Mutating a nanobody against a nucleotidyl transferase domain

The surface covered by this nanobody is a hydrophobic patch of strand, helix and loop with a polar, partly charged rim. It belongs to the polymerase nucleotidyl transferase domain-containing protein of Chitinophaga eiseniae. Every structure and every verdict on binding here comes from prediction, not measurement.

Target sequence: MDLETIIQELKIVESNLVSIKPSIECYLFGSILTNPQLANDIDVLILYEDNRLLDIVKHEFNLLSTYYPIHLSCFTFSEQRELNFVKGQKALKIFSL

Starting nanobody: QVQLQESGGGLVQPGGSLRLSCIASGRTSSIFLIGWFRQVPGKERTFVSGILWGDGRPYYVNSVKGRFTISRDRAKNTVYLQMNSLKPEDTAVYYCAAFLRNGAGRYWGQGTQVTVSS

Numbering runs sequentially along each chain, not by an antibody scheme. The target's Phe29, Phe75, Leu83 and Phe85 form the patch, and its Lys58, Glu79, Glu82 and Gln89 offer polar contacts. All three binding loops, CDR1 to CDR3, reach this surface, as do the nanobody's framework residues Phe37 and Phe47. Mutated residues always belong to the nanobody, and the partners they touch to the target.

Trial 1 changes proline 58 to isoleucine in CDR2, with asparagine 102 to aspartate and arginine 106 to histidine in CDR3. Pro58 grazes Gln89, the Asn102 backbone hydrogen-bonds to the target's Lys58, and Arg106 forms salt bridges with Glu79 and Glu82. The combination is predicted to destabilize the complex greatly. No reliable binding mode emerges, though removing a positive charge beside the glutamates is a plausible cost.

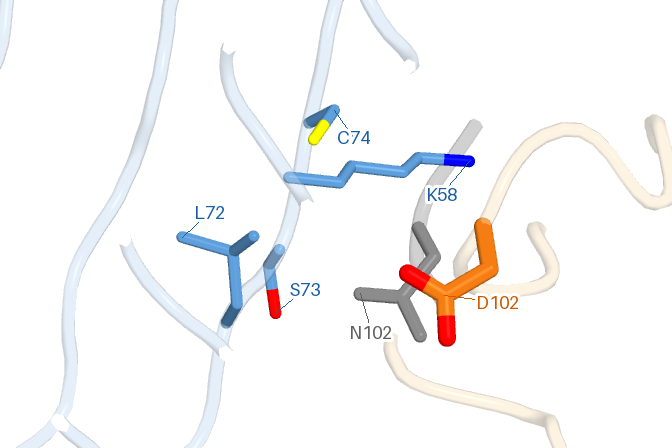
Asparagine 102 to aspartate, overlaid on the earlier pose near the target's Lys58, with the old side chain gray, the new one orange and target residues blue. Each close-up shows one of several predicted models, with close polar atoms joined by dashes; the description keeps to bonds found in a majority of the models.

Trial 2 changes arginine 57 to serine in CDR2 and phenylalanine 99 to tyrosine in CDR3. Arg57 hydrogen-bonds to Gln89 through backbone and side chain, while Phe99 rests against Phe75 and Leu83. Our calculations indicate that the pair strongly disfavors complex formation. The variant cannot be placed with confidence, so contacts offer no explanation.

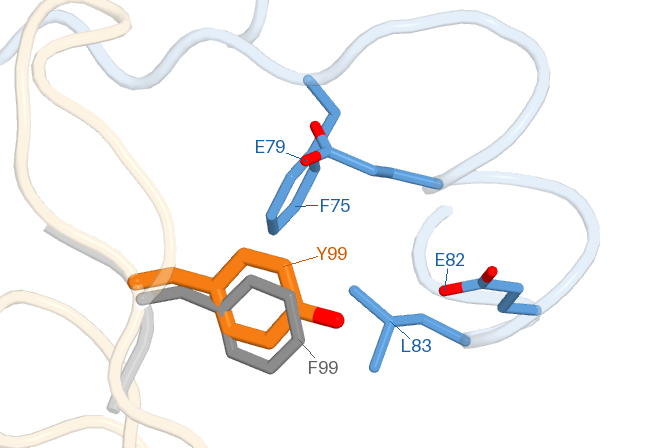
Phenylalanine 99 to tyrosine, beside the target's Phe75, Glu79, Glu82 and Leu83.

Trial 3 changes leucine 33 to methionine in CDR1 and tyrosine 59 to phenylalanine in CDR2. Both touch Phe85, and Tyr59 also meets Gly88 and Gln89 and hydrogen-bonds to the Leu83 backbone. As a result, much predicted affinity is lost. Met33 adds contact with Leu83, but Phe59 loses the hydrogen bond and the Gln89 contact, and the nanobody's Arg57 loses its backbone bond to Gln89. The tyrosine hydroxyl may help anchor CDR2.

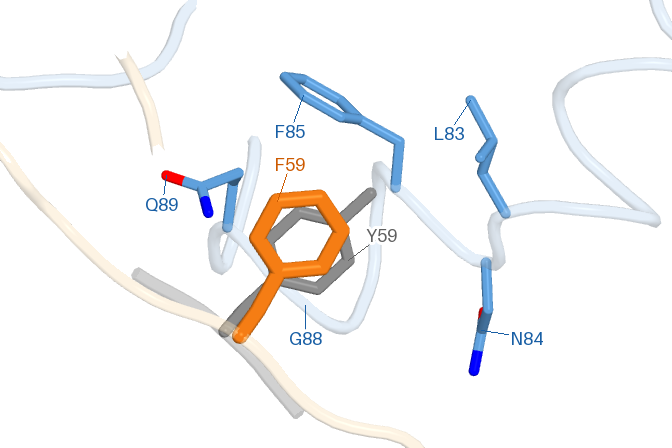
Tyrosine 59 to phenylalanine, beside the target's Leu83, Phe85, Gly88 and Gln89.

Trial 4 changes leucine 33 to valine, leucine 52 to alanine and arginine 57 to threonine. Leu33 touches Phe85, Leu52 in CDR2 lies against Phe29, Phe85 and Gln89, and Arg57 bonds to Gln89. The modelled complex is severely destabilized. Its geometry is uncertain, but alanine may be too short to cover the target's rings.

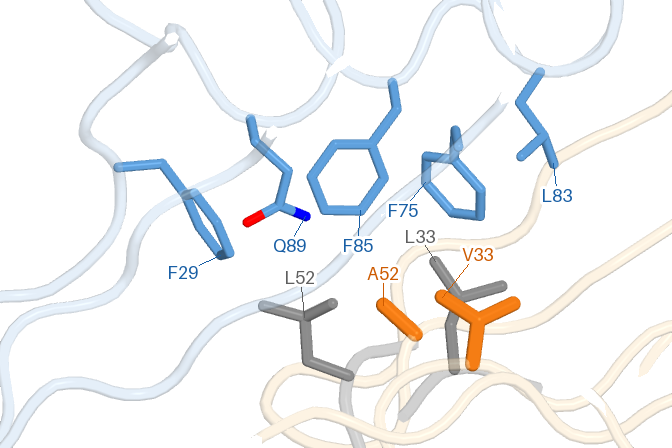
Leucine 52 to alanine and leucine 33 to valine, near the target's Phe29, Phe75 and Phe85.

Trial 5 changes leucine 33 to valine, leucine 52 to isoleucine and asparagine 102 to threonine. Both leucines meet Phe85, and the Asn102 backbone bonds to Lys58. Our calculations indicate that this set favors complex formation, and it becomes the running best. Val33 touches Phe75, Leu83 and Phe85, Ile52 keeps leucine's partners, and Thr102 only brushes Lys58. Elsewhere, the nanobody's Phe99 reaches Glu79, and its Arg101 meets Ser73 and pairs backbones with Cys74. The beta-branched side chains may together seat the loops more snugly.

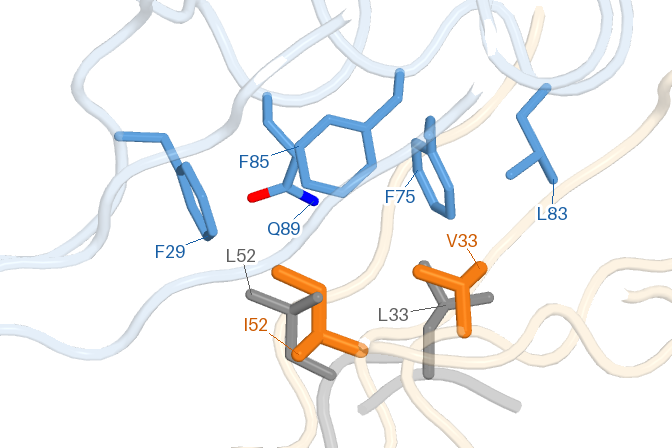
Leucine 52 to isoleucine and leucine 33 to valine, near the target's Phe29, Phe75 and Phe85.

Trial 6 changes arginine 101 to phenylalanine and threonine 102 to glutamate in CDR3. Arg101 lies along the target strand from His71 to Cys74, hydrogen-bonding to it, while Thr102 skims Lys58. Predicted affinity is lost. Glu102 gains a salt bridge with Lys58, but Phe101 hardly reaches Ser73, and the nanobody's Phe37 leaves Leu83. The new charge pair apparently cannot replace the hold on the strand.

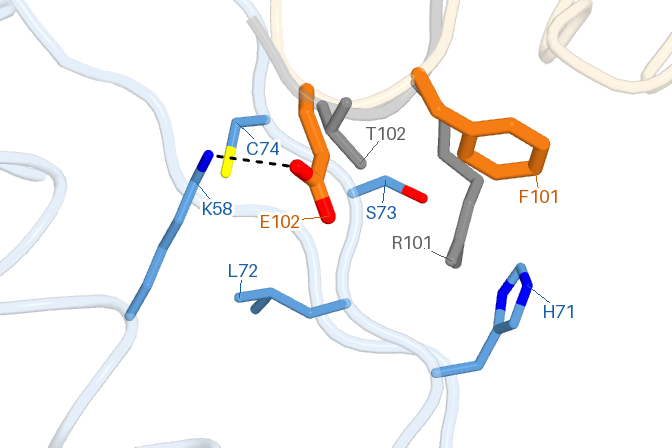
Arginine 101 to phenylalanine and threonine 102 to glutamate, near the target's Lys58 and His71 to Cys74.

Trial 7 changes phenylalanine 99 to valine and threonine 102 to tyrosine. Phe99 sits against Phe75, Glu79 and Leu83, and Thr102 is just within reach of Lys58. The predicted outcome is a far less stable complex. There is no dependable model, but valine probably leaves empty space where the ring sat.

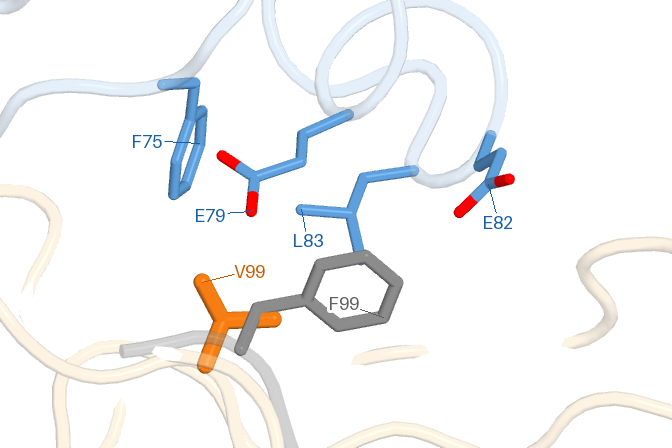
Phenylalanine 99 to valine, beside the target's Phe75, Glu79 and Leu83.

Trial 8 changes valine 33 to methionine, proline 58 to leucine and arginine 101 to methionine. Val33 sits on the hydrophobic patch, Pro58 grazes Gln89, and Arg101 follows the target strand. The calculations weigh heavily against complex formation and settle on no clear arrangement. Losing proline's rigidity or arginine's polar tip could contribute.

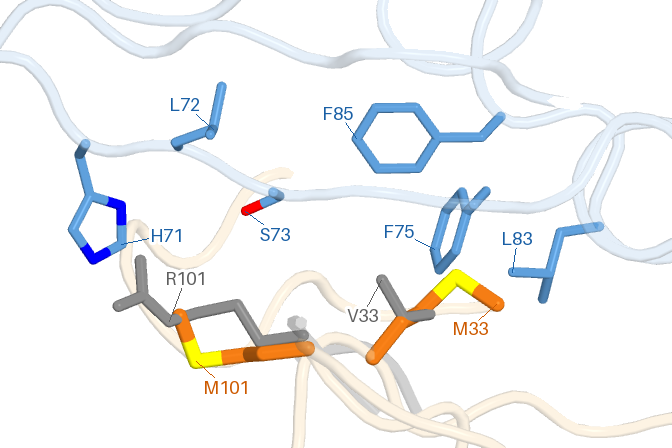
Arginine 101 to methionine and valine 33 to methionine, overlaid on the earlier pose near the target's His71, Ser73 and Phe85.

Trial 9 changes isoleucine 52 to leucine and phenylalanine 99 to asparagine. Ile52 contacts Phe29, Phe85 and Gln89, and Phe99 contacts Phe75, Glu79 and Leu83. Computed affinity falls steeply, and the pose is unresolved. Since leucine is accommodated in the starting design, suspicion falls on the small, polar asparagine facing hydrophobic partners.

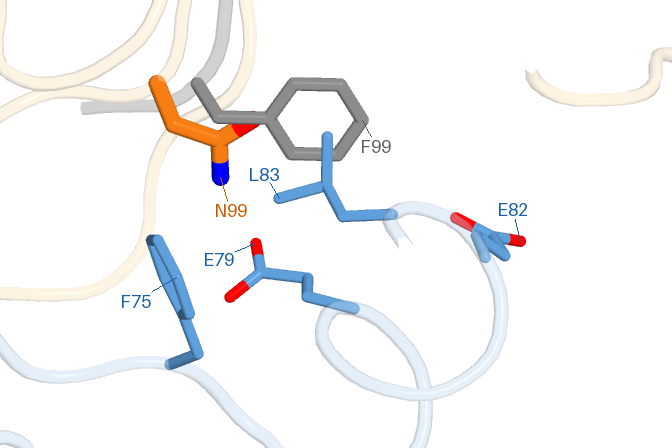
Phenylalanine 99 to asparagine, beside the target's Phe75, Glu79 and Leu83.

Trial 10 changes valine 33 to leucine and arginine 101 to serine. Val33 touches Phe75, Leu83 and Phe85, and Arg101 bonds to the target strand. The pair leaves predicted stability about unchanged and is not kept. Leu33 loses Phe75, Ser101 only skims the strand, and the nanobody's Phe37 loses Glu82. The contacts do not explain why this costs so little.

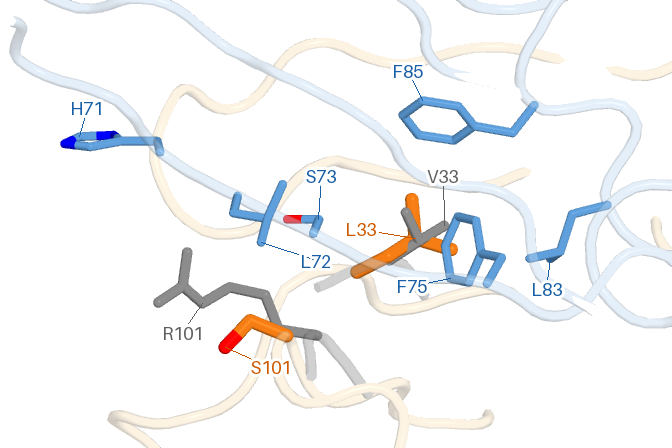
Arginine 101 to serine and valine 33 to leucine, near the target's Ser73, Phe75 and Phe85.

Trial 11 changes arginine 57 to serine and phenylalanine 99 to tyrosine. In the running best, the Arg57 backbone bonds to Gln89, and Phe99 meets Phe75, Glu79 and Leu83. Our calculations indicate that the pair favors complex formation, and both mutations are carried forward. Ser57 keeps the backbone bond, Tyr99 keeps the ring contacts and adds a hydrogen bond to Glu82, and the nanobody's Asp55 no longer lies close to the target's Asp43. The added bond and reduced repulsion may both help. The same pair fares badly in trial 2, so its effect depends on the surrounding sequence.

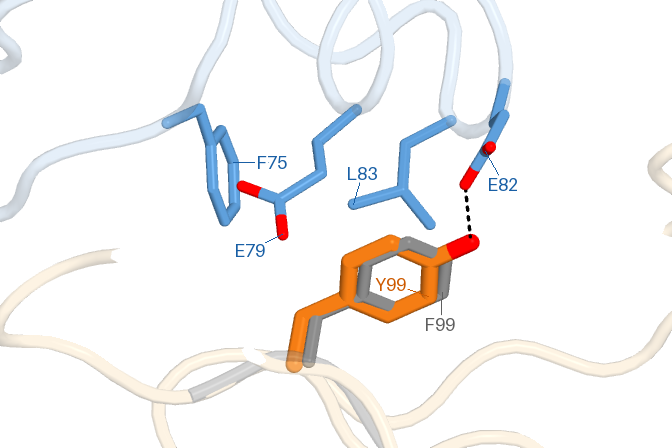
Phenylalanine 99 to tyrosine, beside the target's Phe75, Glu79, Glu82 and Leu83.

Trial 12 changes phenylalanine 32 to threonine in CDR1, with arginine 101 to glutamate and glycine 103 to leucine in CDR3. Phe32 nestles among Phe29, Ser73, Phe75 and Phe85, Arg101 meets Ser73 and Cys74, and Gly103 grazes Tyr48 and Cys74. Much of the expected affinity is lost. Leu103 reaches Asn51, but Thr32 scarcely meets Phe75, Glu101 has no lasting partner, and the nanobody's Phe37 and Ile52 shed contacts. Removing the ring probably loosens the hydrophobic core.

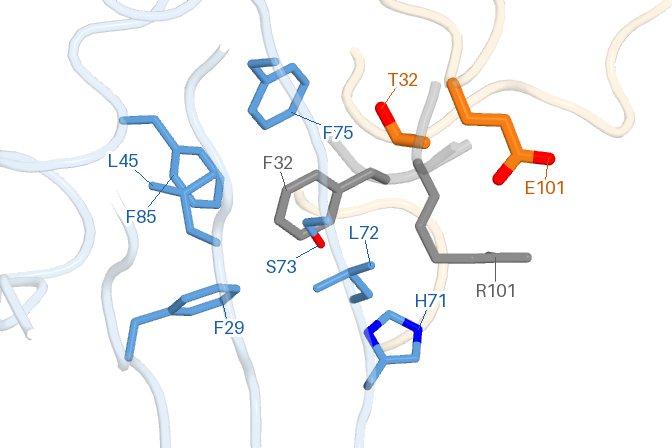
Phenylalanine 32 to threonine and arginine 101 to glutamate, near the target's Phe29, Ser73, Phe75 and Phe85.

Trial 13 changes tyrosine 99 to tryptophan and alanine 104 to isoleucine in CDR3. Tyr99 bonds to Glu82, and the Ala104 backbone to Tyr48. The modelled complex is greatly destabilized. Trp99 retains the ring contacts, but both hydrogen bonds vanish, and the nanobody's Val33 and Arg106 lose packing against Leu83 and Glu82, respectively. The extra bulk may push neighbors out of place.

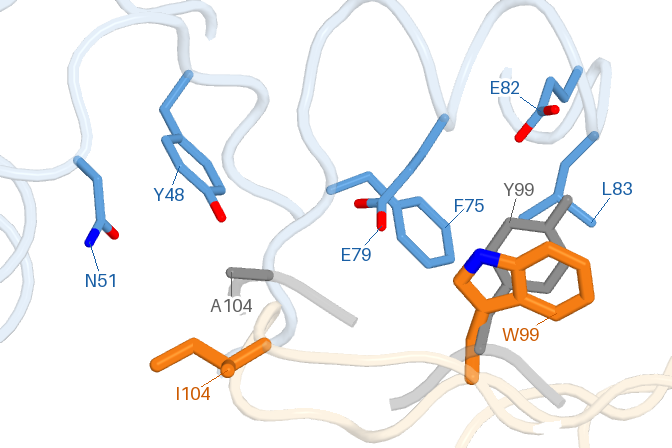
Tyrosine 99 to tryptophan and alanine 104 to isoleucine, near the target's Tyr48, Phe75 and Glu82.

Trial 14 changes phenylalanine 32 to isoleucine and arginine 101 to leucine. Phe32 occupies the target's aromatic cluster, and Arg101 adjoins Ser73 and Cys74. By our calculations, complex formation is strongly disfavored. Ile32 keeps only Phe75, Leu101 disengages, and the nanobody's Ser57 and Tyr59 lose contacts with Gln89, although its Thr102 gains Tyr48 and Leu54. Hydrophobicity alone seems insufficient at position 32, where a broad ring can span several partners.

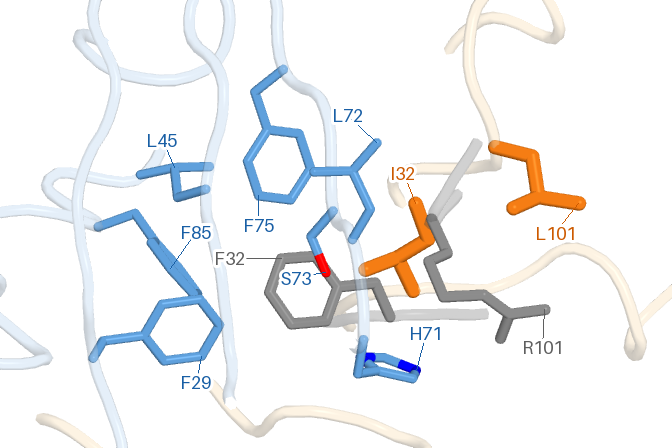
Phenylalanine 32 to isoleucine and arginine 101 to leucine, near the target's Phe29, Ser73, Phe75 and Phe85.

Trial 15 changes tyrosine 99 to histidine and glycine 103 to phenylalanine. Tyr99 links the patch to Glu82, while Gly103 lightly touches Tyr48 and Cys74. Predicted affinity drops sharply, leaving no trustworthy structure. Histidine may cover the patch poorly, and a ring at position 103 may crowd the loop.

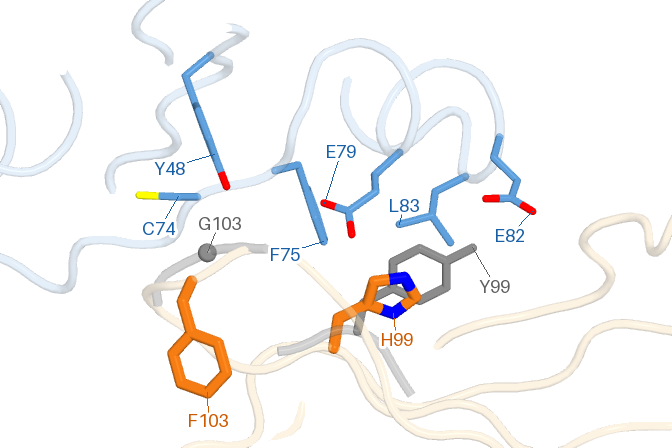
Tyrosine 99 to histidine and glycine 103 to phenylalanine, near the target's Tyr48, Cys74, Phe75 and Glu82.

Trial 16 changes serine 57 to alanine and tyrosine 99 to leucine. The Ser57 backbone bonds to Gln89, and the Tyr99 side chain to Glu82. The computed outcome is a much less stable complex of uncertain geometry. Leucine offers neither ring nor hydroxyl, which may matter more than the change at position 57, since alanine could still make a backbone bond.

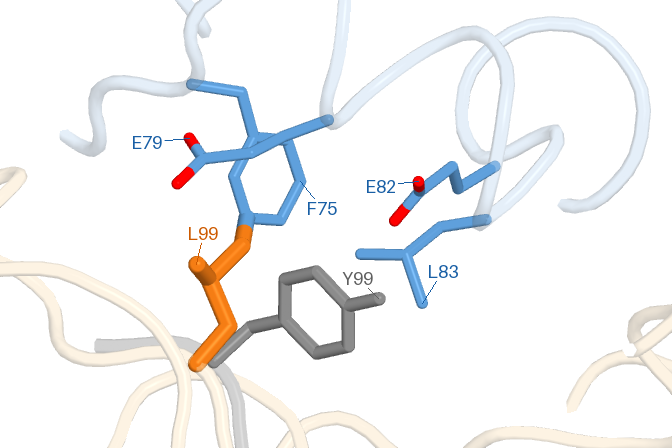
Tyrosine 99 to leucine, beside the target's Phe75, Glu82 and Leu83.

Trial 17 changes glycine 56 to aspartate in CDR2 and tyrosine 99 to phenylalanine. Gly56 has no persistent partner, while Tyr99 lies on the patch and bonds to Glu82. Our calculations indicate that the pair disfavors complex formation. Asp56 stays unengaged, Phe99 keeps the packing without the hydrogen bond, and the nanobody's Arg106 no longer rests against Glu82. This suggests a useful hydroxyl, although replacing a flexible glycine with an acid could also hurt.

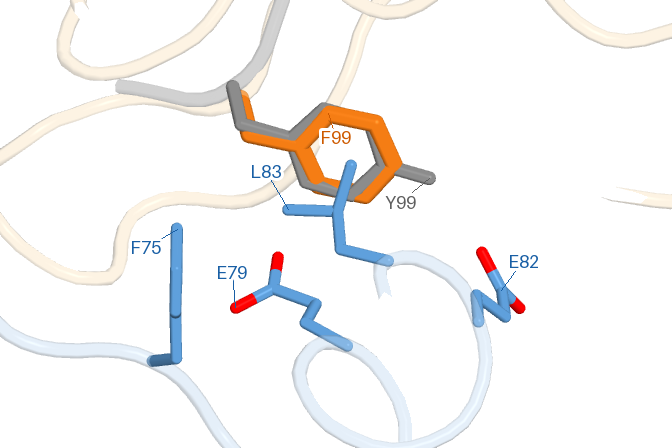
Tyrosine 99 to phenylalanine, beside the target's Phe75, Glu82 and Leu83.

Trial 18 changes aspartate 55 to serine in CDR2 and glycine 103 to serine. Asp55 makes no consistent contact, and Gly103 grazes Tyr48 and Cys74. Predicted affinity is gained, making this the running best. Ser55 has no steady partner and Ser103 merely brushes Tyr48, but the nanobody's Ser57 adds a side-chain hydrogen bond to Gln89, and its Arg106 settles against Glu79. The benefit looks indirect, perhaps from adjusted loops or less negative charge near an acidic target.

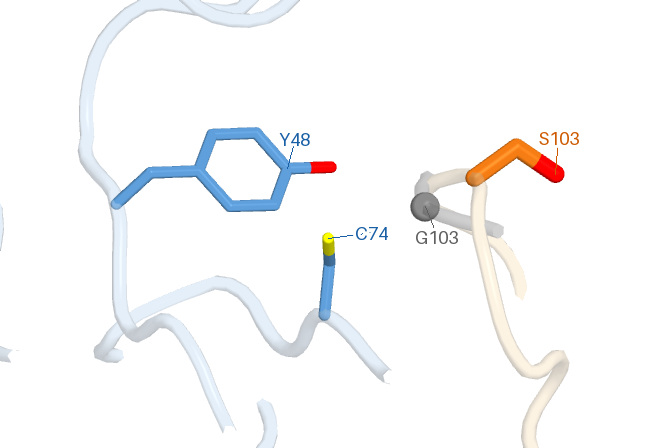
Glycine 103 to serine, beside the target's Tyr48 and Cys74.

Trial 19 changes serine 57 to leucine, tyrosine 99 to leucine and arginine 101 to tyrosine. The old side chains hydrogen-bond to Gln89, Glu82 and the Leu72 backbone, respectively. The set is predicted to destabilize the complex severely. No convincing pose is found, but giving up these bonds along with the ring at position 99 is a likely cause.

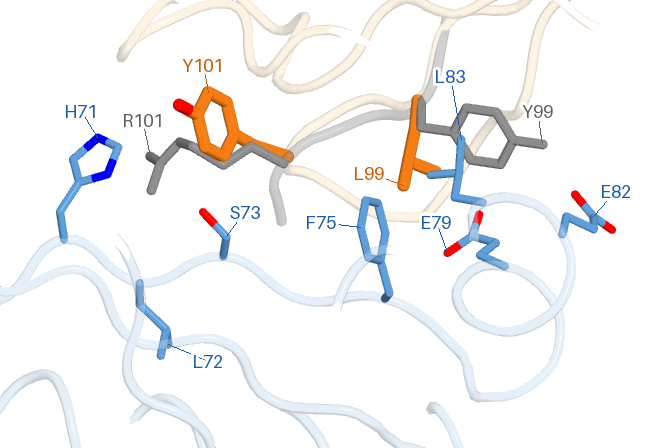
Tyrosine 99 to leucine and arginine 101 to tyrosine, overlaid on the earlier pose near the target's Leu72, Phe75 and Glu82.

The best design overall comes from trial 18 and is predicted to bind far better than the start. It carries Val33, Ile52 and Thr102 from trial 5, Ser57 and Tyr99 from trial 11, and Ser55 and Ser103 from trial 18.

Final nanobody: QVQLQESGGGLVQPGGSLRLSCIASGRTSSIFVIGWFRQVPGKERTFVSGIIWGSGSPYYVNSVKGRFTISRDRAKNTVYLQMNSLKPEDTAVYYCAAYLRTSAGRYWGQGTQVTVSS

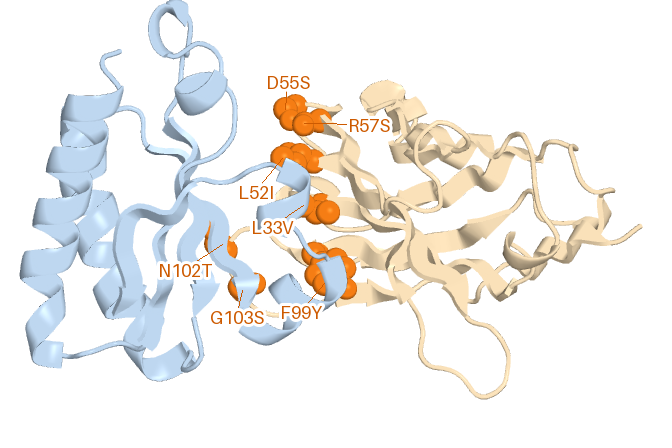
The whole final complex, with the target pale blue, the nanobody pale orange and side chains that differ from the start as orange spheres.

The predictions favor a binder that covers the target's Phe29, Phe75, Leu83 and Phe85 with closely fitted hydrophobic groups. In the nanobody, that means phenylalanine at 32, branched aliphatic residues such as valine at 33 and isoleucine at 52, and the framework rings at 37 and 47. Tyrosines at 59 and 99 suit the edge of the patch, where their rings pack and their hydroxyls reach the target's Leu83 backbone and Glu82, although Tyr99 is favored only after the mutations of trial 5.

Around the rim, the favored design has Ser57 facing the target's Gln89, a positive Arg106 beside the target's Glu79 and Glu82, and small neutral residues at 55 and 103. Its Arg101 follows the target strand, though serine is tolerated there in one pairing. The predictions argue against variants that remove the ring at 32, shrink 52 to alanine, strip the hydroxyl from 59, put anything smaller than phenylalanine or larger than tyrosine at 99, or add large side chains at 103 or 104. Because every trial combines mutations, each of these preferences is an inference to recheck when neighboring residues change.